Designing a minibinder against a Myxococcota acetyltransferase

The site on ribosomal protein S18-alanine N-acetyltransferase from Myxococcota posed a problem of mixed chemistry. Its strands presented a tryptophan and several aliphatic side chains among glutamates, aspartates and arginines. A binder had to cover the nonpolar surface while finding partners for the charges it took out of water.

Target sequence: MQISRLTAADHPAVLDIAAEAHTPVEPDELTRDVAHVWVARDTPQEVAGFLLAWAVADEVHLINIATRERLRRRGVGQALMVTLLDFAAQMRARLIVLEVRRSNVAAIRLYRSNGFCAIGVRRGYYSDSGEDAVEMMVTLDPESGEVQPGRDEINLSA

Starting binder, 89 residues: DRDKLLELFKEAFGNDDDDAERVLEILRNHKGEYPREELKELLKKFGSDIIDDLIEIIKLIKENKFDEYDEFRHFIKDLLKVYREEKSQ

Predicted starting complex, target first:
């Protein structure tokens, strides 16, 4: 598994993976100045997953993370998350923040295992289903880049 | 502080004061829950480039410590969501 920055040749695979994951990305999102995109490769010829993030002031916003369905459970998501945490540390970010479907238990577990905590709920956020989004955040020490301890600010079990 | 926030929006949207005031009105009236039709109006008028403009504004809002940062963050995320939905139809 090799992680590298997006190249133009990767665009079709990334768009296809995003659509497969039911979170399609528009092509112009991959080339915006604020966008930082990494791809995970199973082989040099095969993109297994990608991560799209925004760098905004001293924050990182995780916009999309997706793995090819047939290649799930091979650590692709975790490898992409480590890459994002390294990037946030390098830019001296104070936090990473994201939104995720409340029903997406696998993604929420991935984020929790990397130190993310639930900080809010956006009710009815997803138009297709009316599903709530959970807002999650991890805090970093800007000087050391270390993930800082946190706790949920809301009760997800209710 | 209000006049300074409006000036930031005016810089992003050029010389049309009515447009800057309209965007700021939408941001302030809805407290993080932005109606799809108003976001569609903005996308129709400004195109998707409004997202880049708002991200620059949010950097300035954070640097100047305006209290409304979370609302602006939600606004930009909702705008991206509507952009993606409009393109898929």
């Amino acid at each position: 598994m090799q992680i590298s920055r997006l190249t133009a040749a990767d665009h079709p695979a990334v768009l296809d993976i995003a659509a497969e994951a039911h979170t399609p990305v528009e092509p112009d999102e991959l080339t915006r100045d604020v966008a930082h995109v990494w791809v995970a490769r199973d082989t040099p010829q095969e993109v297994a997953g990608f991560l799209l993030a925004w760098a905004v002031a001293d924050e990182v916003h995780l916009i999309n993370i997706a793995t090819r369905e047939r290649l799930r459970r091979r650590g692709v998501g975790q490898a992409l998350m480590v890459t994002l945490l390294d990037f946030a540390a390098q830019m001296r970010a104070r936090l990473i923040v994201l939104e995720v479907r409340r029903s997406n238990v696998a993604a929420i577990r991935l984020y929790r295992s990397n130190g993310f905590c639930a900080i809010g709920v956006r009710r009815g956020y997803y138009s297709d289903s009316g599903e709530d989004a959970v807002e999650m955040m991890v805090t970093l020490d800007p000087e050391s880049g270390e993930v800082q301890p946190g706790r949920d600010e809301i009760n997800l079990s209710a | 502080d209000r006049d300074k926030l409006l000036e930031l929006f005016k810089e992003a949207f050029g010389n049309d004061d009515d447009d800057a005031e309209r965007v700021l009105e939408i941001l302030r009236n809805h407290k993080g829950e932005y109606p799809r039709e108003e976001l569609k109006e903005l996308l129709k008028k400004f195109g998707s480039d409004i997202i880049d403009d708002l991200i620059e504004i949010i950097k300035l809002i954070k640097e100047n410590k305006f209290d409304e940062y979370d609302e602006f963050r939600h606004f930009i995320k909702d705008l991206l969501k509507v952009y993606r939905e409009e393109k898929s139809q």

The binder met this site mainly through helices 4 and 5. All structures and binding outcomes were computed predictions, and none was measured in the lab.

The first mutant, Y69V, K77Q, K81V and E85S, was predicted to bind far less tightly than the starting design, which remained the working design. Binder Y69 had hydrogen-bonded to target E59, binder K77 had paired with target E99, and binder K81 and E85 had held the target loop bearing Y125 and S127. The mutant could not be placed reliably, so its contacts were unknown and no single change could be blamed.

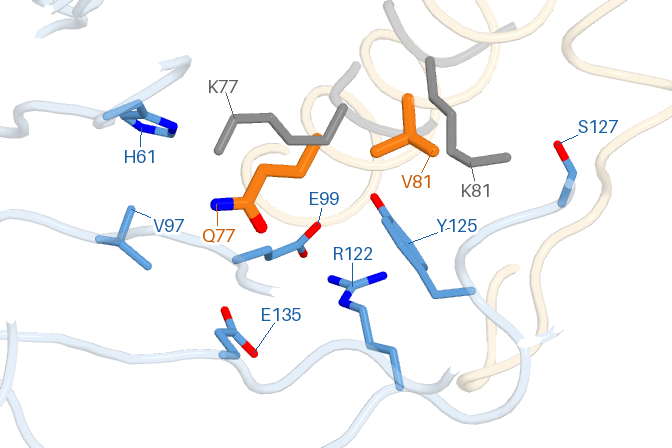
K77Q and K81V are shown near target H61, E99, Y125 and S127, with old side chains gray, new ones orange and target residues blue. In every panel, a dashed line is a polar contact in that particular model; the text counts only contacts that most of the models share.

K81F alone was a downgrade to predicted binding and was dropped. The lysine had lain against target Y125, hydrogen-bonding to its backbone and to target S127. Phenylalanine rested on target Y126 instead, and that packing probably did not repay the polar contacts given up.

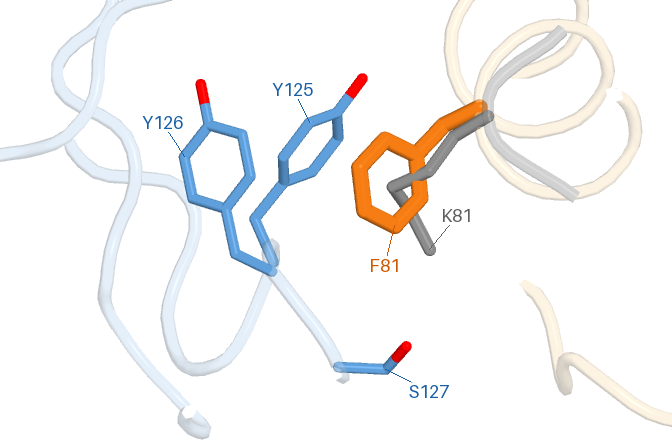
K81F is shown beside target Y125, Y126 and S127.

With I76F, the target was expected to be held far more weakly, so isoleucine stayed. Both side chains touched target W54, but in the mutant binder K77 lost its packing against target W54 and I63, and binder R73 left target V97. The larger ring seemed to crowd its neighbours off the strands.

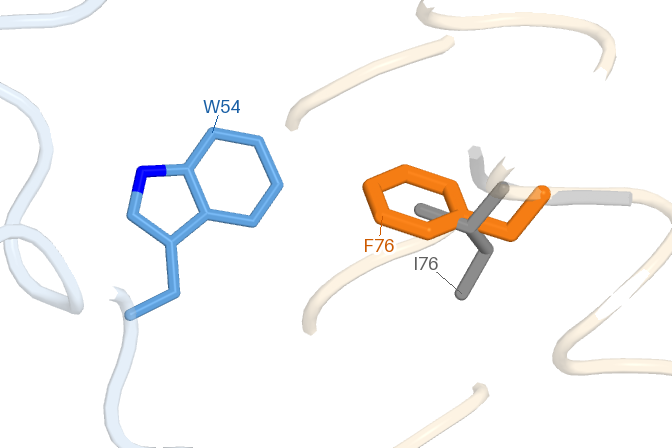
I76F is shown with target W54.

Carrying L80Y, the binder was predicted to bind less readily, and the change was not kept. Tyrosine preserved the leucine's contacts with target E29 and W54, added a hydrogen bond to that glutamate and reached target I63. However, binder K77 lost that isoleucine, and binder S48 and Y83 lost contacts with target D28. The local gains may have been outweighed by the cost of fitting the ring.

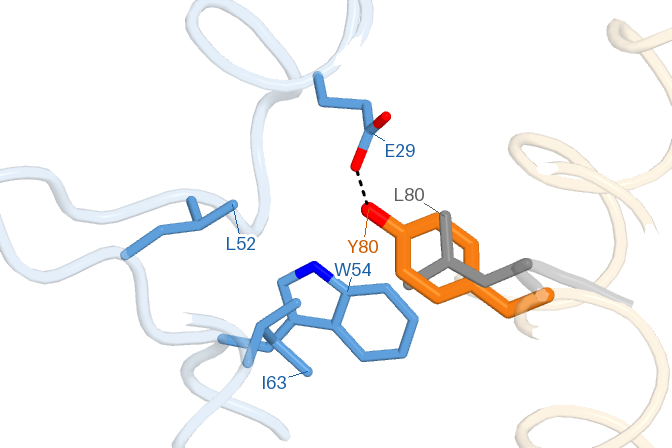
L80Y is shown among target E29, L52, W54 and I63.

The complex with the K59V, K62V, K81E and E85Q mutant was modelled as about as tight as that of the working design, which stood. Binder V62 gave up the lysine's salt bridges to target D58 and E59, while binder V59 touched target V56 in place of A57. Binder E81 stayed against target Y125 and hydrogen-bonded to the backbone of target S127, with binder Q85 alongside. A positive charge at binder position 81 thus appeared dispensable, at least in this combination.

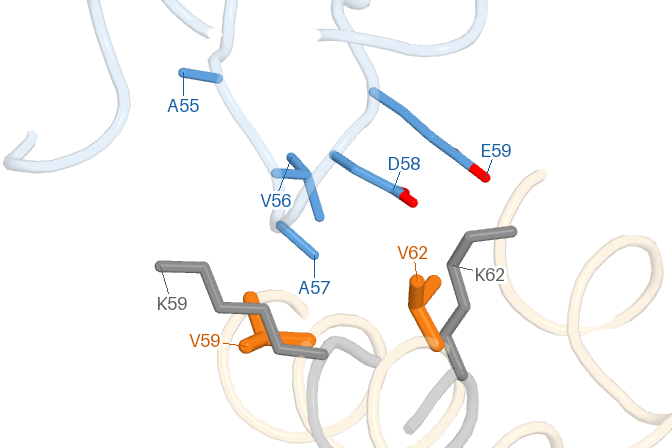
K62V and K59V are shown along target V56, A57, D58 and E59.

H74M amounted to a step down in predicted binding and was discarded. Methionine kept the histidine's packing against target R122 but could not replace its hydrogen bond to target E135, and binder R73 slipped off target V97. A donor beside that carboxylate was probably worth more than added hydrophobicity.

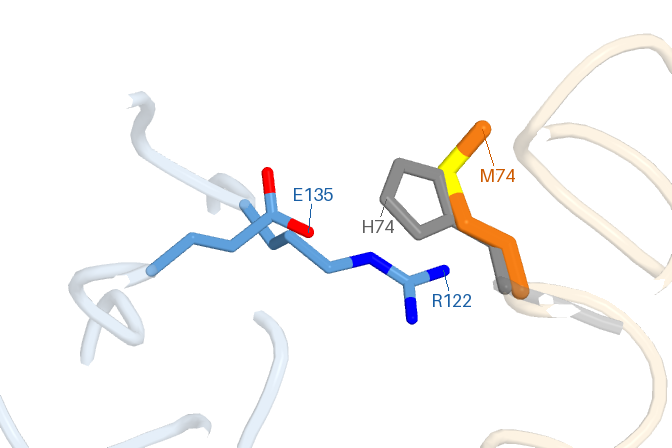
H74M is shown with target R122 and E135.

With I55A, the target was predicted to be held more tightly, and this mutant became the working design. The isoleucine on helix 4 had touched target V34, W54 and V56, whereas alanine kept only V56 in this model. Binder E33 and D49 gained salt bridges to target R122 and R32, respectively, although binder Y69 lost target E59 and binder R73 lost target E135. The smaller side chain may have let the binder settle differently, but the contacts did not fully explain the gain.

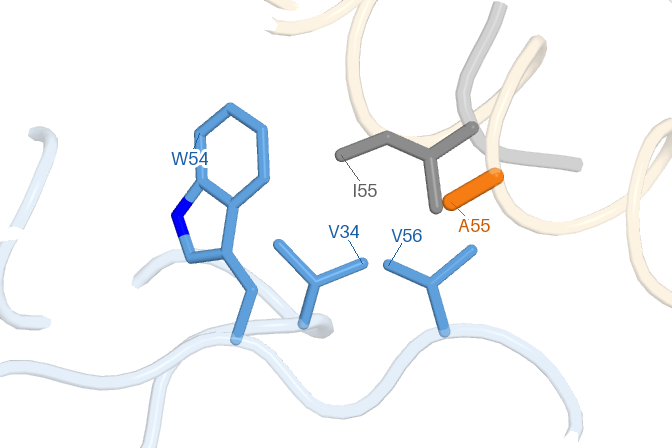
I55A is shown against target V34, W54 and V56.

Given I58A, K77R, L80N and S88R, the binder was expected to bind more readily, and all four changes joined the working design. Binder R77 retained the lysine's packing on target W54, H61 and I63 and its salt bridge to target E99, while adding hydrogen bonds to the backbone of target L62 and V97. A guanidinium group suits such a spot because it can donate in several directions. Binder N80 hydrogen-bonded to target E29 while still touching target W54, binder R88 reached target P24, and binder A58 only grazed target V56 and A57. The credit could not be divided among them.

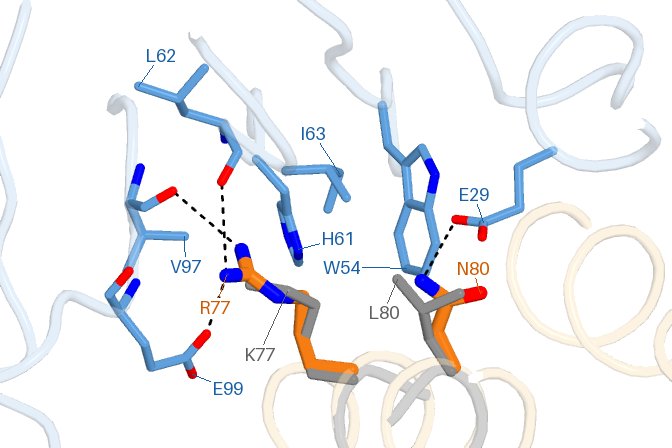
K77R and L80N are shown with target E29, W54, H61, L62, I63, V97 and E99.

The K62L mutant was predicted to bind about as tightly as the working design and was not adopted. Leucine still leaned on target D58 but lost the salt bridge to it, suggesting that this ion pair contributed little.

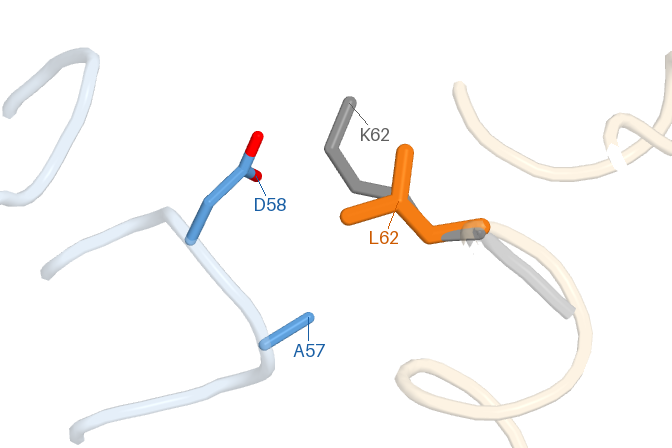
K62L is shown next to target A57 and D58.

L8I was a neutral change for computed binding and was left out. Neither side chain at this helix 1 position made lasting contact with the target, and a new contact between binder I76 and target H61 brought no evident benefit.

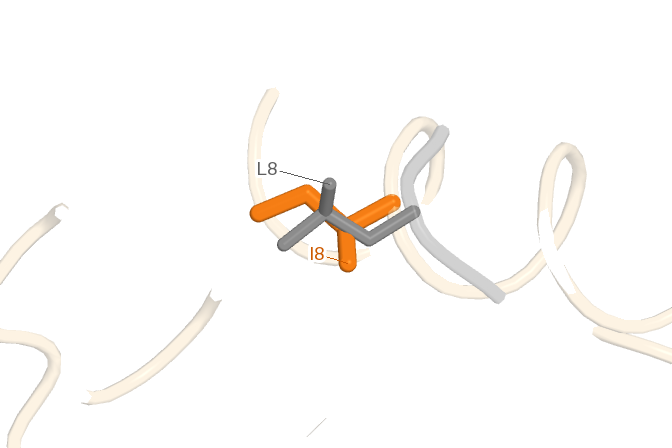
L8I is shown with no target residue near enough to draw.

With I51V, I76V, R84N and E85Q, the modelled hold on the target was far weaker, and the mutant was rejected. Binder R84 had formed a salt bridge with target E29 and a hydrogen bond with target N64, while binder I76 had covered target W54 and V56. Neither shorter replacement kept a stable contact. Binder V51 and Q85 still reached the target, so the lost reach at binder positions 76 and 84 was the likelier cause, though neither change was isolated.

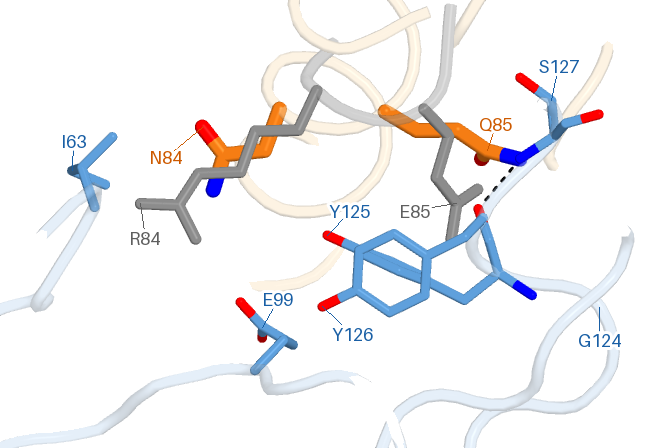
R84N and E85Q are shown near target I63, E99, Y125 and S127, with the old binder laid onto the new pose.

Bearing S48E, R73I, R77W and K81M, the binder was predicted to bind far less readily, and the working design was retained. Binder E48 put a negative charge near target D28. Replacing binder R73 and R77 removed their salt bridges to target E59 and E99, along with the latter arginine's backbone hydrogen bonds. Binder W77 and M81 found new packing, and the tryptophan hydrogen-bonded to target E135, but these apparently could not make up for leaving acidic groups unpaired.

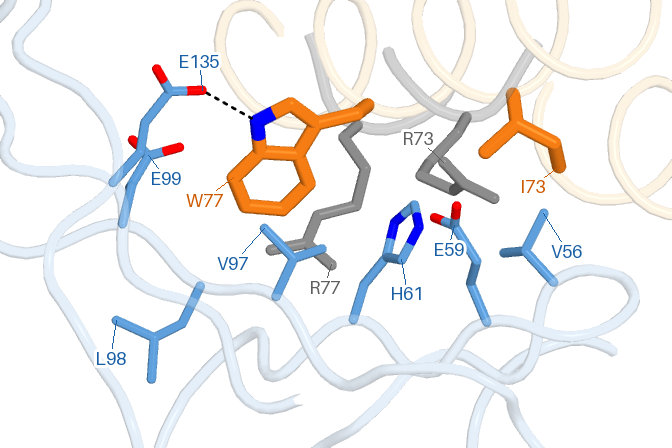
R77W and R73I are shown with target E59, H61, V97, E99 and E135, with the old binder overlaid on the new pose.

The complex with the R73Q mutant was computed to be far less tight, so arginine stayed. It had paired with target E59 and rested on target V97. Glutamine touched that glutamate without balancing its charge and hydrogen-bonded to the backbone of target V56. The binder shifted, its R77 now pairing with target E59 and its G32 and S48 losing hydrogen bonds to target R122 and D28. This single change suggested that binder R73 helped position the whole interface.

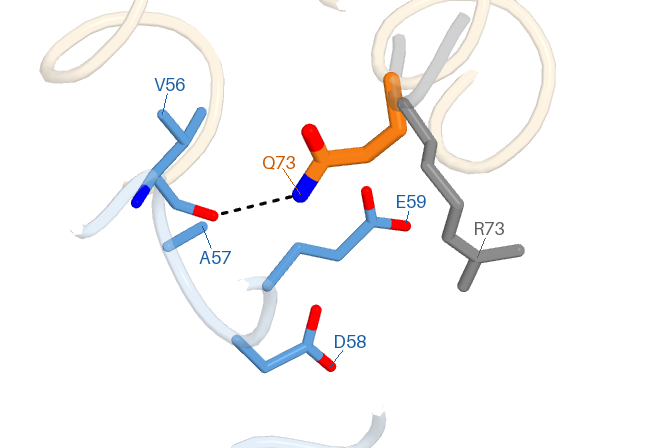
R73Q is shown beside target V56, A57, D58 and E59, with the old binder superimposed on the new pose.

Together, S48T, A55M, K59R and D78N were a large downgrade to predicted binding and were set aside. Binder N78 lost the aspartate's salt bridge to target R122, binder T48 lost the serine's hydrogen bonds to target R32, and binder R59 scarcely reached target A57. Binder M55 extended to target W54, while binder I51 lost contact with that ring. Renewed bulk on helix 4 and the missing polar contacts could each have contributed.

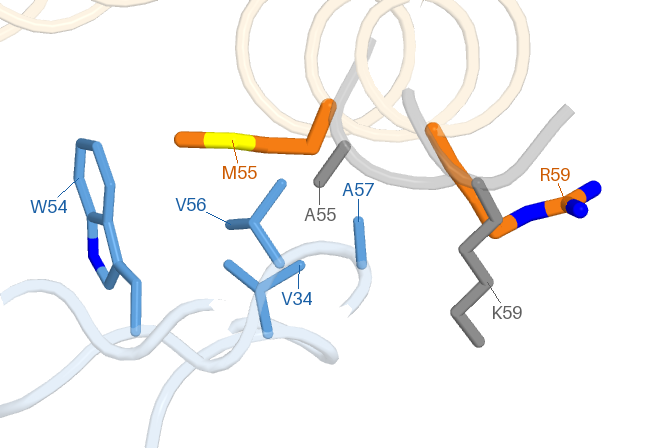
A55M and K59R are shown against target V34, W54, V56 and A57.

With E33Q, S48D, D52N and K87M, the target was expected to be held about equally tightly, and none was carried forward. Binder Q33 lost the salt bridge to target R122. Binder D48 gained one to target R32 but sat near the like charge of target D28. Binder N52 kept the hydrogen bonds to the backbone of target D33 and V34 without the aspartate's repulsion, and binder M87 still touched target E26. Gains and losses plausibly cancelled.

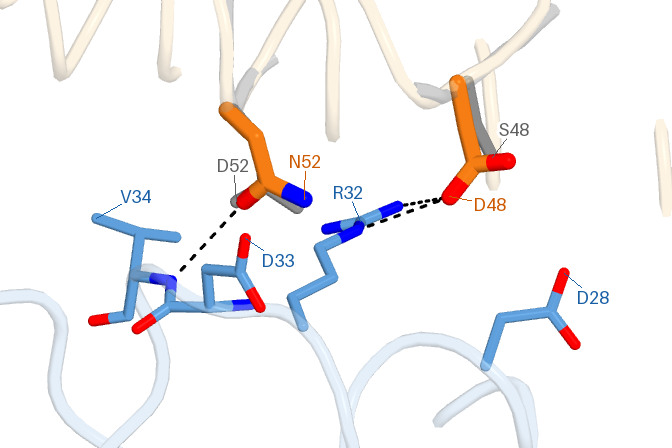
D52N and S48D are shown with target D28, R32, D33 and V34.

After R36I, S48D, R77L and R84K, the binder was predicted to bind less readily, and the mutant was dropped. Binder L77 still touched target W54 and H61 but lost the arginine's backbone hydrogen bonds and its pairing with target E99. Binder K84 kept the salt bridge to target E29 but not the hydrogen bond to target N64. Since binder R36 had hardly met the target and S48D had appeared in a neutral mutant, the helix 5 changes were the likelier causes.

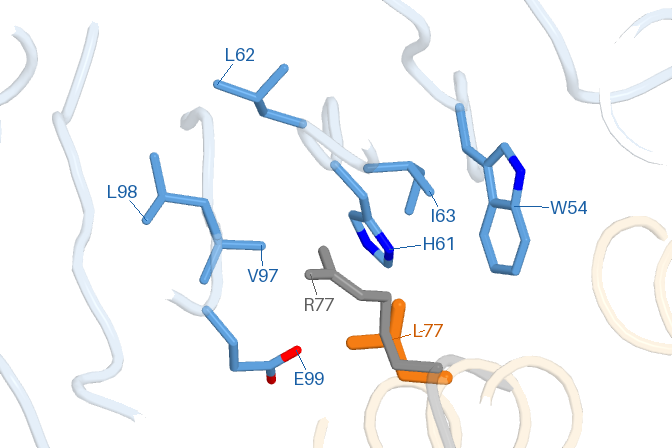
R77L is shown among target W54, H61, L62, I63, V97 and E99.

The best design overall carried I55A, I58A, K77R, L80N and S88R. It was predicted to bind better than the start, with a confidently modelled interface.

Final sequence: DRDKLLELFKEAFGNDDDDAERVLEILRNHKGEYPREELKELLKKFGSDIIDDLAEIAKLIKENKFDEYDEFRHFIRDLNKVYREEKRQ

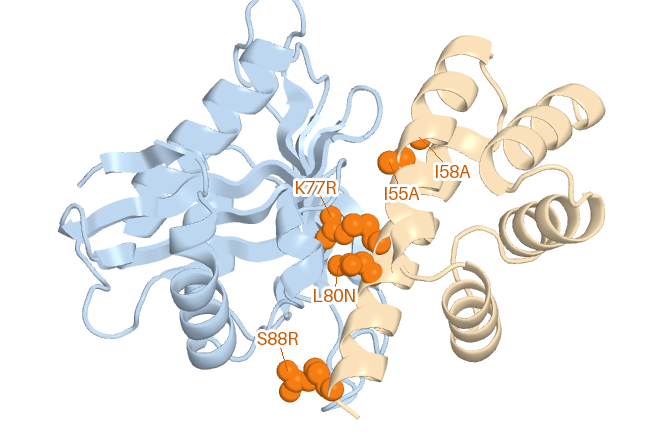
The whole final complex is shown with the target pale blue, the binder pale orange and the side chains that differ from the start as orange spheres.

The predictions favored a binder whose helix 5 laid long, basic side chains across the site, with R73, R77 and R84 pairing with target E59, E99 and E29, respectively. The evidence was cleanest for binder R73, as the other two were changed only in combinations. They also favored a hydrogen-bond donor at binder position 74 for target E135, a polar side chain at binder position 81 for the target loop around Y125 and, less certainly, an acid at binder position 78 for target R122.

Around target W54 and V56, the predictions preferred modest size on the binder: alanine at 55, isoleucine at 76 and leucine or asparagine at 80. Binder positions 8 and 62 tolerated the changes tried. What they disfavored was added bulk beside that tryptophan, an aromatic ring at binder position 76, 80 or 81, and trading the salt bridges and hydrogen bonds at the centre of helix 5 for nonpolar packing.